# Fitting a minibinder to an aromatic helix on an acyltransferase

The surface this binder covers lies near the N-terminus of a gammaproteobacterial acyltransferase, on a helical stretch rich in aromatic and aliphatic side chains. The binder is an 81-residue design with four helices.

Target: MIKKKTGRLYSYFCYYIFGGVSSARAAGVKVGERCRIYIKDFGSEPFLISIGDNVTITAGVKLITHDGSLSLVRDAQGRRFYYAPIQIGDDVFIGVNSIILPGVTIGREVVVAAGSVVTKDIPSGVVVAGAPAKEIMSFSSWRESKLRFPSECSLQEFDAGEYIEKVRAAIAQQK

Starting binder: SKKEKRKEALKDFLKELLEENKEFFDELMEKYSKENKTKKQRKENLDNFIEFLKKEFPDDFTEEDAKKLKKKVDKKIDKIN

In silico complex, binder last:
């Protein structure tokens, strides 16, 4: 059954007019503060999705809250069902085209590399990659290794200009 | 059928948005005006949404529907802040 005020068209309208966070909240996703959400489809159970503060969900990410393959698991009592929440902590970045399976809890300070398939809980403080996703380094080590890159401060003089000029300046600063 | 459900969803969506009690739409505009988008950006994004509807519902979303939607929502966007 399609619910008129929480339906896919309302979420898409909110996405285009107000942005991805508004779209997620309109769909029924719990979303914290300072998030950047670049997807507009949250599946059939958006009310099972919780997203903390300062989370980035990049394009193509799939948040899956049910296992439809259980239609193949049946006996005299009928087919089986599985629904499970997705919970994402604070300070998380989920890379392009990653897939998060039902029941996954992601801790705080986590990076999920692009194209990953997250099949199990991710503890706080790690960077994961792959299908299935595995820890490849600590968040703190990853963060330290990236402090040498251009900053908001080192690029601020380009904020008022053309985007291409800011990008060129950043590349020049990267070594 | 899937096609009939999709057509009904579009019809209901347009009816709510174009003929609606202002309550839902105005509350959304007030609640989400903090998003980091300008009025110009929202109007441009509305054009993109209209193109999305034309593509998804080529037989059921008319040019007249598009004009009504654009006019109504642009007016609401102008009233934000």
């Amino acid at each position: 059954m399609i619910k008129k005020k929480t339906g896919r068209l309302y979420s898409y309208f909110c996405y285009y007019i107000f942005g991805g966070v508004s779209s997620a909240r309109a769909a029924g996703v719990k979303v914290g503060e300072r998030c950047r959400i670049y997807i507009k489809d949250f599946g059939s159970e958006p009310f099972l999705i919780s997203i903390g503060d300062n989370v980035t969900i990049t394009a193509g990410v799939k948040l899956i809250t049910h296992d439809g393959s259980l239609s193949l698991v049946r006996d005299a009592q009928g087919r089986r069902f599985y629904y499970a929440p997705i919970q994402i902590g604070d300070d998380v970045f989920i890379g392009v085209n990653s897939i998060i399976l039902p029941g996954v809890t992601i801790g705080r300070e986590v990076v999920v590399a692009a194209g990953s398939v997250v099949t199990k809980d991710i503890p706080s403080g790690v960077v994961v990659a792959g299908a299935p996703a595995k820890e490849i380094m600590s968040f703190s080590s990853w963060r330290e290794s990236k402090l040498r890159f251009p900053s908001e401060c080192s690029l601020q003089e380009f904020d008022a200009g053309e985007y291409i000029e800011k990008v060129r300046a950043a590349i020049a600063q990267q070594k | 059928s899937k096609k009939e459900k999709r057509k009904e969803a579009l019809k209901d969506f347009l009816k709510e948005l174009l003929e609606e009690n202002k309550e839902f739409f105005d509350e959304l505009m007030e609640k989400y005006s903090k998003e980091n988008k300008t009025k110009k950006q929202r109007k441009e994004n509305l054009d993109n949404f209209i193109e999305f509807l034309k593509k998804e519902f080529p037989d059921d979303f008319t040019e007249e529907d598009a004009k009504k939607l654009k006019k109504k929502v642009d007016k609401k966007i102008d009233k934000i802040n």

At the outset, the binder's first helix meets target Leu9, Tyr10 and Phe13, its second reaches along to Phe18 and Ser22, and its third lies against Tyr12, Phe13, Tyr16 and Ile17. Every structure and binding effect here comes from computation, not measurement. Each mutant is built on and compared with the template, the best design so far.

## E35M

Relative to the template, E35M is likely to be highly beneficial for binding. The binder's loop residue Glu35 touches target Phe18 and hydrogen-bonds to Ser22, whereas methionine keeps only the Phe18 contact. A flexible, nonpolar chain plausibly suits that ring better than a carboxylate does. The pose also shifts, bringing binder Lys31 onto target Phe18 and binder Phe52 onto Tyr16 while other contacts lapse, so the gain may not be purely local. This mutant becomes the template.

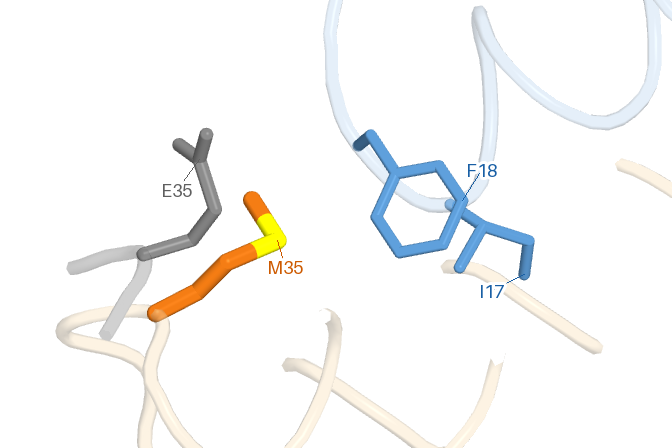
E35M near target Ile17 and Phe18, with the old binder laid onto the new pose, the old side chain gray, the new one orange and target residues blue. Throughout, dashed lines are the polar contacts of just the one model drawn; the text goes by what most predictions agree on, which may be fewer bonds.

## K34E

The predicted effect of K34E on affinity is detrimental. Neither lysine nor glutamate holds a steady target contact from this spot in the second helix, so contacts do not explain the loss. Lys34 stays.

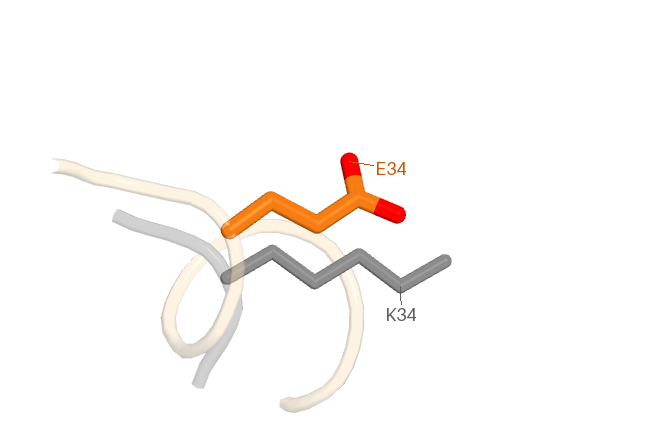
K34E, with no target residue close enough to draw.

## L10Y

In silico, affinity declines with L10Y. Binder Leu10, in the first helix, grazes target Leu9. Tyrosine packs against it more fully, but binder Phe49 loses target Tyr12, suggesting that the extra bulk disturbs neighboring packing. Leu10 stays.

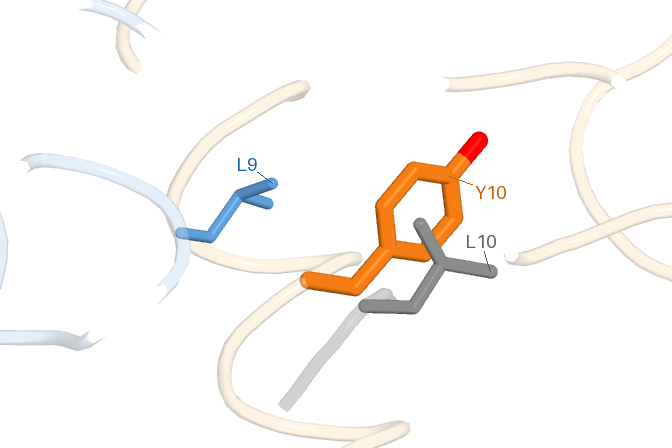
L10Y beside target Leu9.

## F24H

The F24H mutant is expected to bind about as well as the template. In the second helix, Phe24 rests on target Ile2 and Tyr10. Histidine keeps Ile2 and hydrogen-bonds to Tyr10, apparently an even trade, and the template is unchanged.

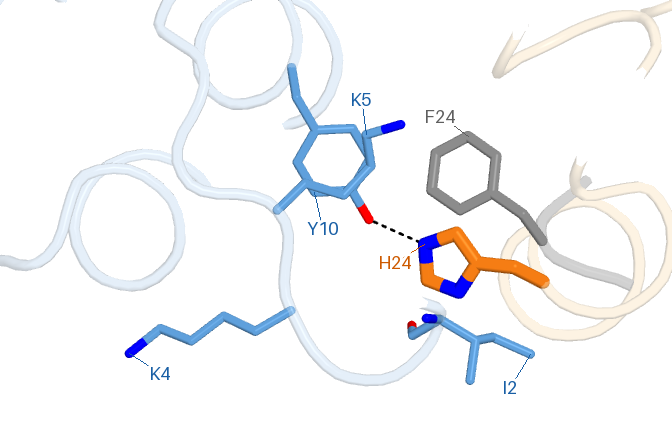
F24H with target Ile2, Lys4, Lys5 and Tyr10.

## F24D and M35L

With F24D and M35L in place, predicted binding is weaker. Asp24 reaches target Met1 and hydrogen-bonds to the Ile2 backbone, but gives up Tyr10. Leu35 only brushes target Phe18, which binder Lys31 also leaves. Either swap could be responsible, and neither is kept.

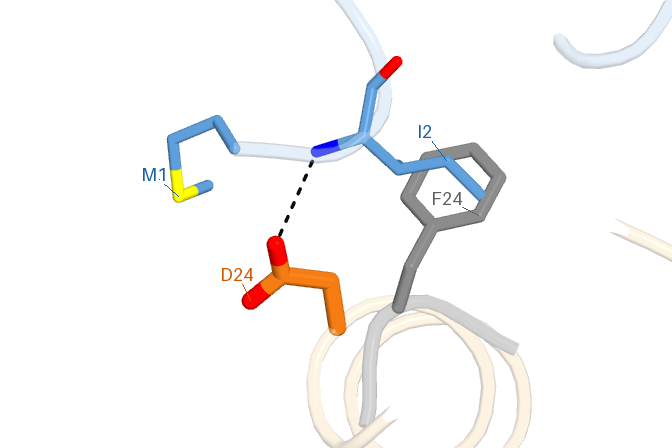
F24D near target Met1 and Ile2, with the old binder laid onto the new pose.

## L28P

L28P is likely to be neutral for binding. Leu28, in the second helix, covers target Tyr10, Phe13 and Phe18, while proline retains only Phe18. The pose shifts and binder Asn45 gains a hydrogen bond to the target's Tyr16 backbone, perhaps compensating. Proline usually strains a helix, so this tolerance is surprising. Leu28 stays.

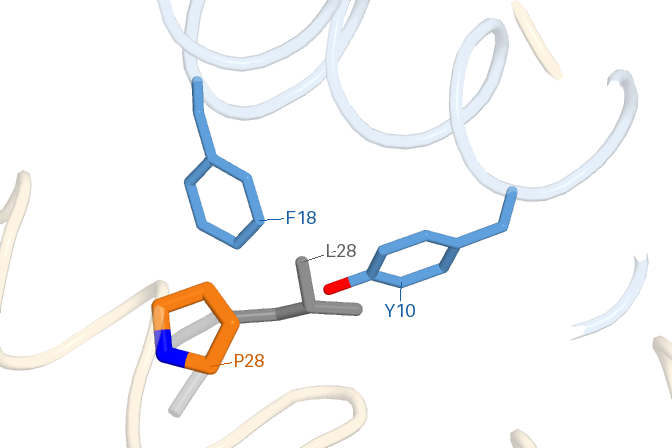
L28P near target Tyr10 and Phe18, with the old binder laid onto the new pose.

## N45M

The computed effect of N45M on affinity is unfavorable. Asn45, in the third helix, lightly touches target Tyr16 and Ile17, and methionine settles on Ile17 alone. Added nonpolar packing would normally help, so the contacts offer no clear explanation. The swap is dropped.

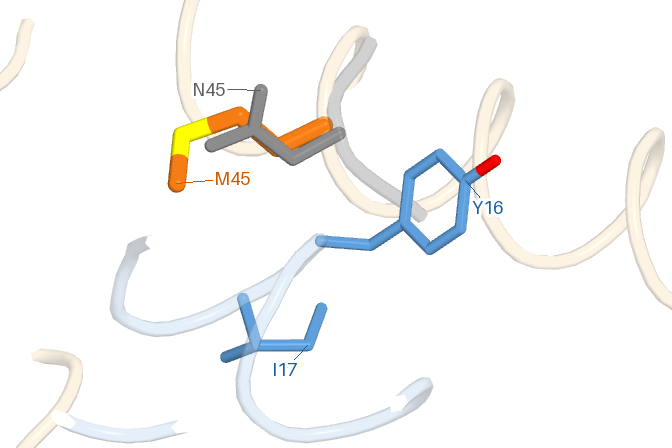
N45M beside target Tyr16 and Ile17.

## L28E

In silico, L28E is on par with the template. Glutamate releases target Tyr10 and Phe13, keeps Phe18 and hydrogen-bonds to Ser22. Binder Phe25 moves onto target Phe13, and Met29 replaces Lys31 and Met35 against target Phe18. The neighbors seem able to cover for the leucine, but the template stands.

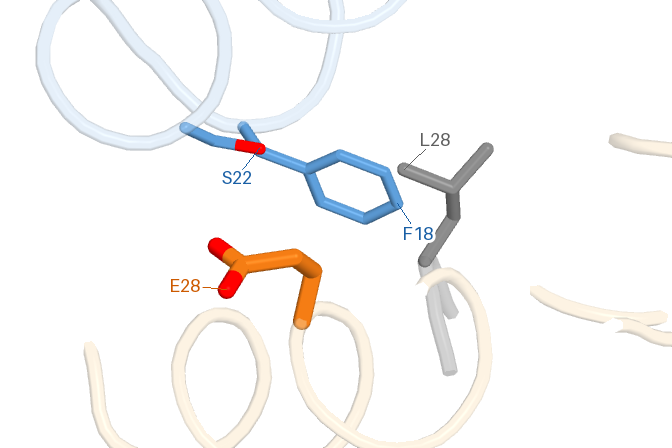
L28E near target Phe18 and Ser22, with the old binder laid onto the new pose.

## F13Y

The F13Y mutant is predicted to bind far more weakly. The binder's Phe13, in the first helix, nestles against target Leu9 and the target's own Phe13. With tyrosine, the complex cannot be placed with confidence, so there are no new contacts to read. One inference is that this nonpolar site cannot accommodate a hydroxyl. Phenylalanine stays.

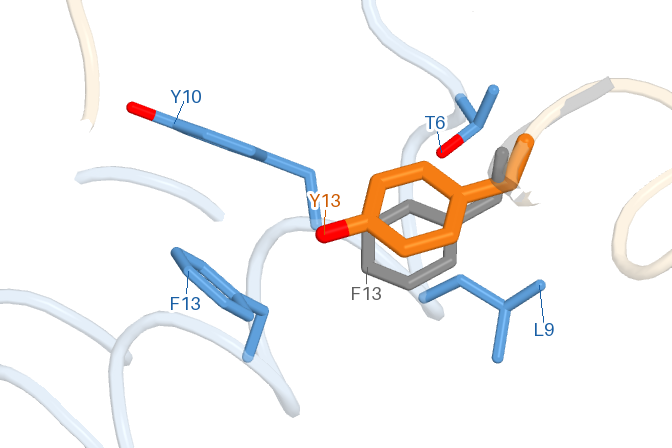
Binder F13Y with target Thr6, Leu9, Tyr10 and Phe13.

## F57Y and K76Q

With F57Y and K76Q together, modelled binding is stronger. Tyr57 lies on target Leu9 from a loop, just as Phe57 does. Position 76, in the fourth helix, has no steady target contact with either side chain. The contacts neither explain the gain nor show which swap supplies it. Both enter the template.

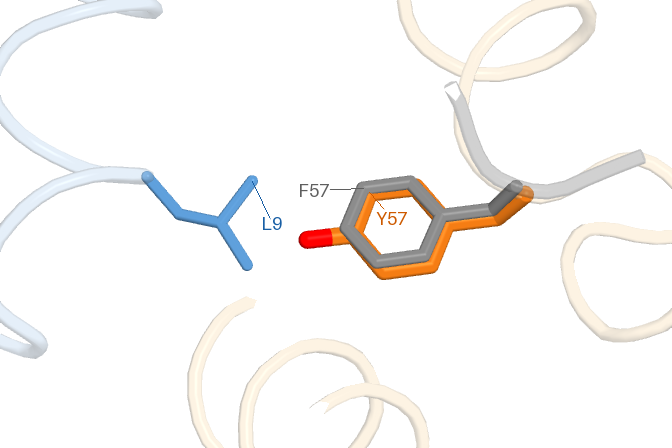
F57Y beside target Leu9.

## L46I and F52S

Relative to the template, L46I with F52S is likely to be very detrimental. Both sit in the third helix. Ile46 packs on target Ile17, which leucine only skims, but Ser52 keeps just Tyr16 where Phe52 spans target Tyr12, Tyr16 and Lys40. Losing that broad ring is the likelier cause, though the swaps are not tested separately. Both are discarded.

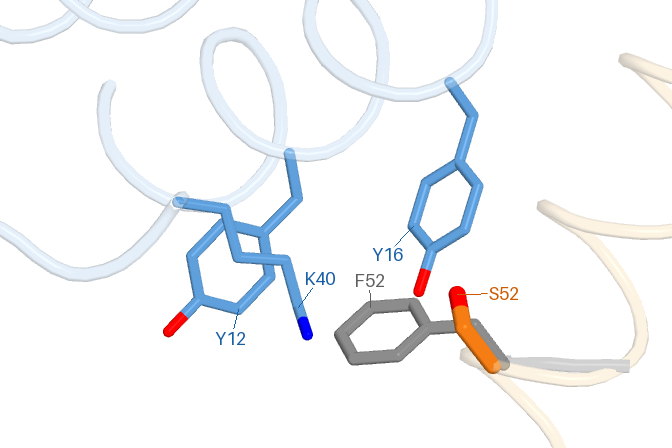
F52S with target Tyr12, Tyr16 and Lys40.

## L28H

The expected effect of L28H on affinity is detrimental. Histidine touches target Tyr10 and Phe18 and hydrogen-bonds to Tyr10, but loses leucine's contact with target Phe13. Proline and glutamate lose it too without a predicted penalty, so that alone is no explanation. Perhaps the difference is that no new contacts arise elsewhere this time. Leu28 stays.

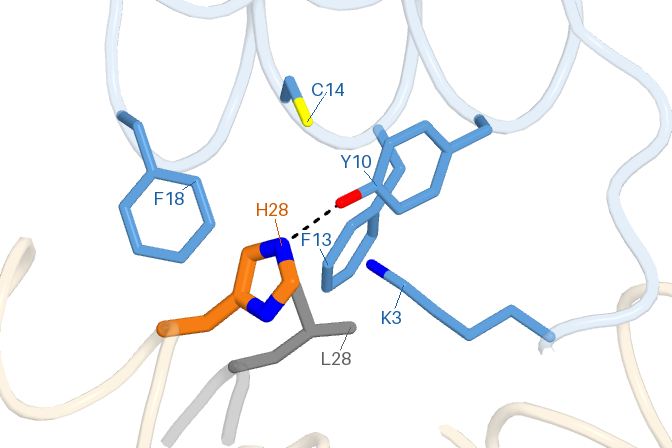
L28H with target Lys3, Tyr10, Phe13, Cys14 and Phe18.

## L17S and K37I

In silico, affinity falls with L17S and K37I. Leu17, in the first helix, leans on target Phe13, and the small, polar serine loses that contact. Loop position 37 has no steady target contact before or after. This points toward L17S without isolating it, and neither swap is kept.

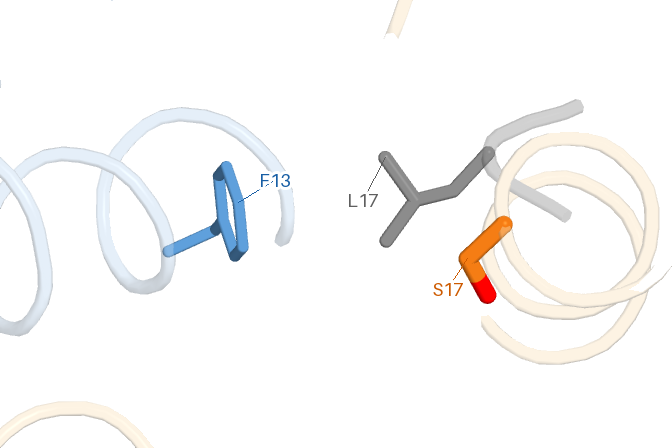
L17S near target Phe13.

## Y32L

The Y32L mutant is predicted to bind more strongly than the template. Tyr32, in the second helix, packs on target Ile17 and Phe18. Leucine touches them only lightly, but binder Met35 now reaches Ile17 as well. The smaller nonpolar side chain may leave methionine room to settle. Leu32 joins the template.

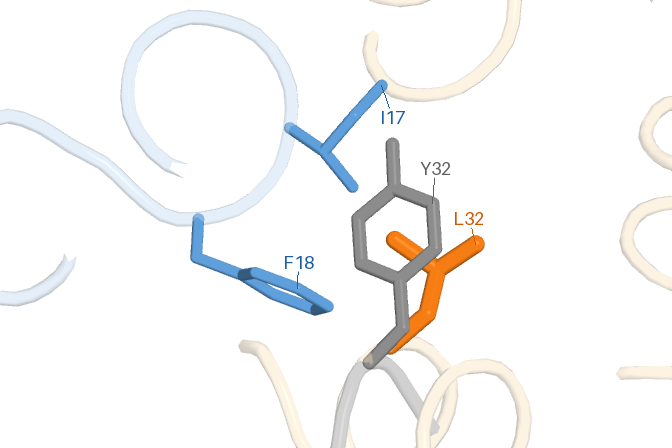
Y32L beside target Ile17 and Phe18.

## L32Q

With L32Q in place, predicted binding is much weaker. Glutamine loses even leucine's light touch on target Ile17 and Phe18. Since tyrosine and leucine both fare better, the position seems to need a hydrophobic surface, however modest its contact. Leu32 stays.

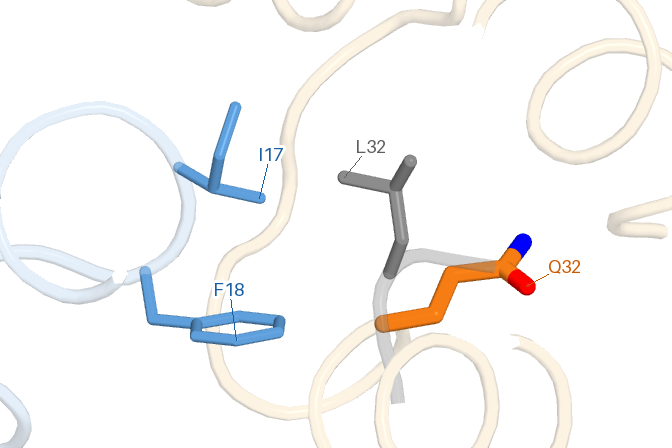
L32Q near target Ile17 and Phe18.

## F49Y

F49Y is likely to be strongly detrimental to binding. Phe49, in the third helix, sits among target Tyr12, Phe13 and Tyr16. Tyrosine keeps these partners and adds a hydrogen bond to the target's Leu9 backbone. The contact list looks better, but burying a hydroxyl may cost more in lost hydration and crowding than the bond repays. Phe49 stays.

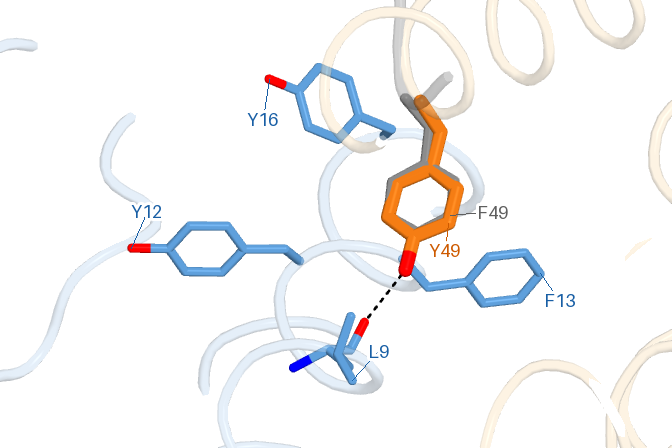
F49Y with target Leu9, Tyr12, Phe13 and Tyr16.

## M35R

The modelled effect of M35R on affinity is unfavorable. Arginine stays on target Phe18 and hydrogen-bonds to its backbone, but loses methionine's contact with Ile17. As with the original glutamate, a charged group seems a poorer match for this nonpolar patch. Met35 stays.

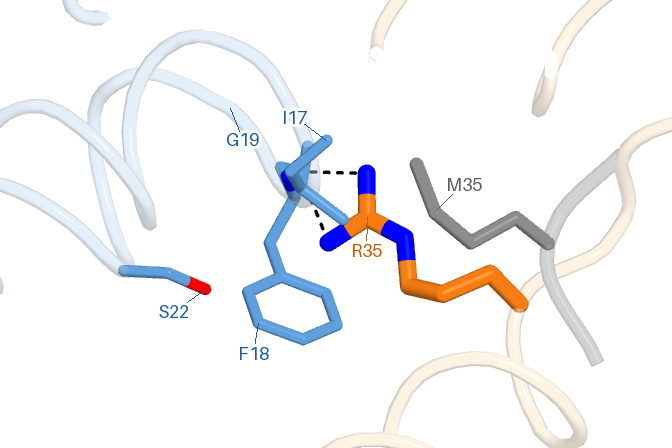
M35R with target Ile17, Phe18, Gly19 and Ser22.

## The resulting design

The best design carries Y32L, E35M, F57Y and K76Q. It is predicted to bind far better than the starting binder, and its interface is modelled with confidence.

Final binder: SKKEKRKEALKDFLKELLEENKEFFDELMEKLSKMNKTKKQRKENLDNFIEFLKKEYPDDFTEEDAKKLKKKVDKQIDKIN

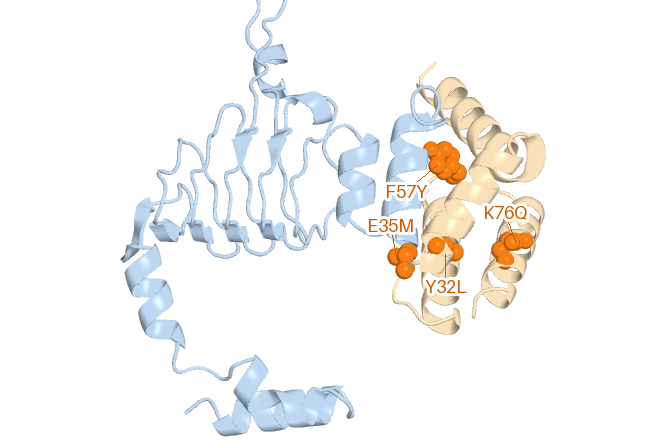
The final complex, with the target pale blue, the binder pale orange and side chains that differ from the start as orange spheres.

## What this target wants

The predictions favor nonpolar cover along the target helix. Binder Phe13 lies against target Leu9, Tyr10 and Phe13, and binder Phe49 against target Tyr12, Phe13 and Tyr16. Both positions prefer phenylalanine and reject an added hydroxyl. Leu17 and the ring of Phe52 also look worth keeping, although that evidence comes from paired swaps.

At target Ile17 and Phe18, the favored combination is a compact hydrophobe at binder position 32 and methionine at 35, with binder Lys31 lying on Phe18 and hydrogen-bonding to Ser22. Positions 24 and 28 are more forgiving, though none of their variants improves the prediction. Tyr57 and Gln76 are supported only as a pair.

The models argue against charge at binder position 35, glutamine at 32, histidine at 28, glutamate at 34, tyrosine at 10 and methionine at 45. A new hydrogen bond is not enough reason to accept a swap, because on this surface the predictions generally favor well-fitted nonpolar packing.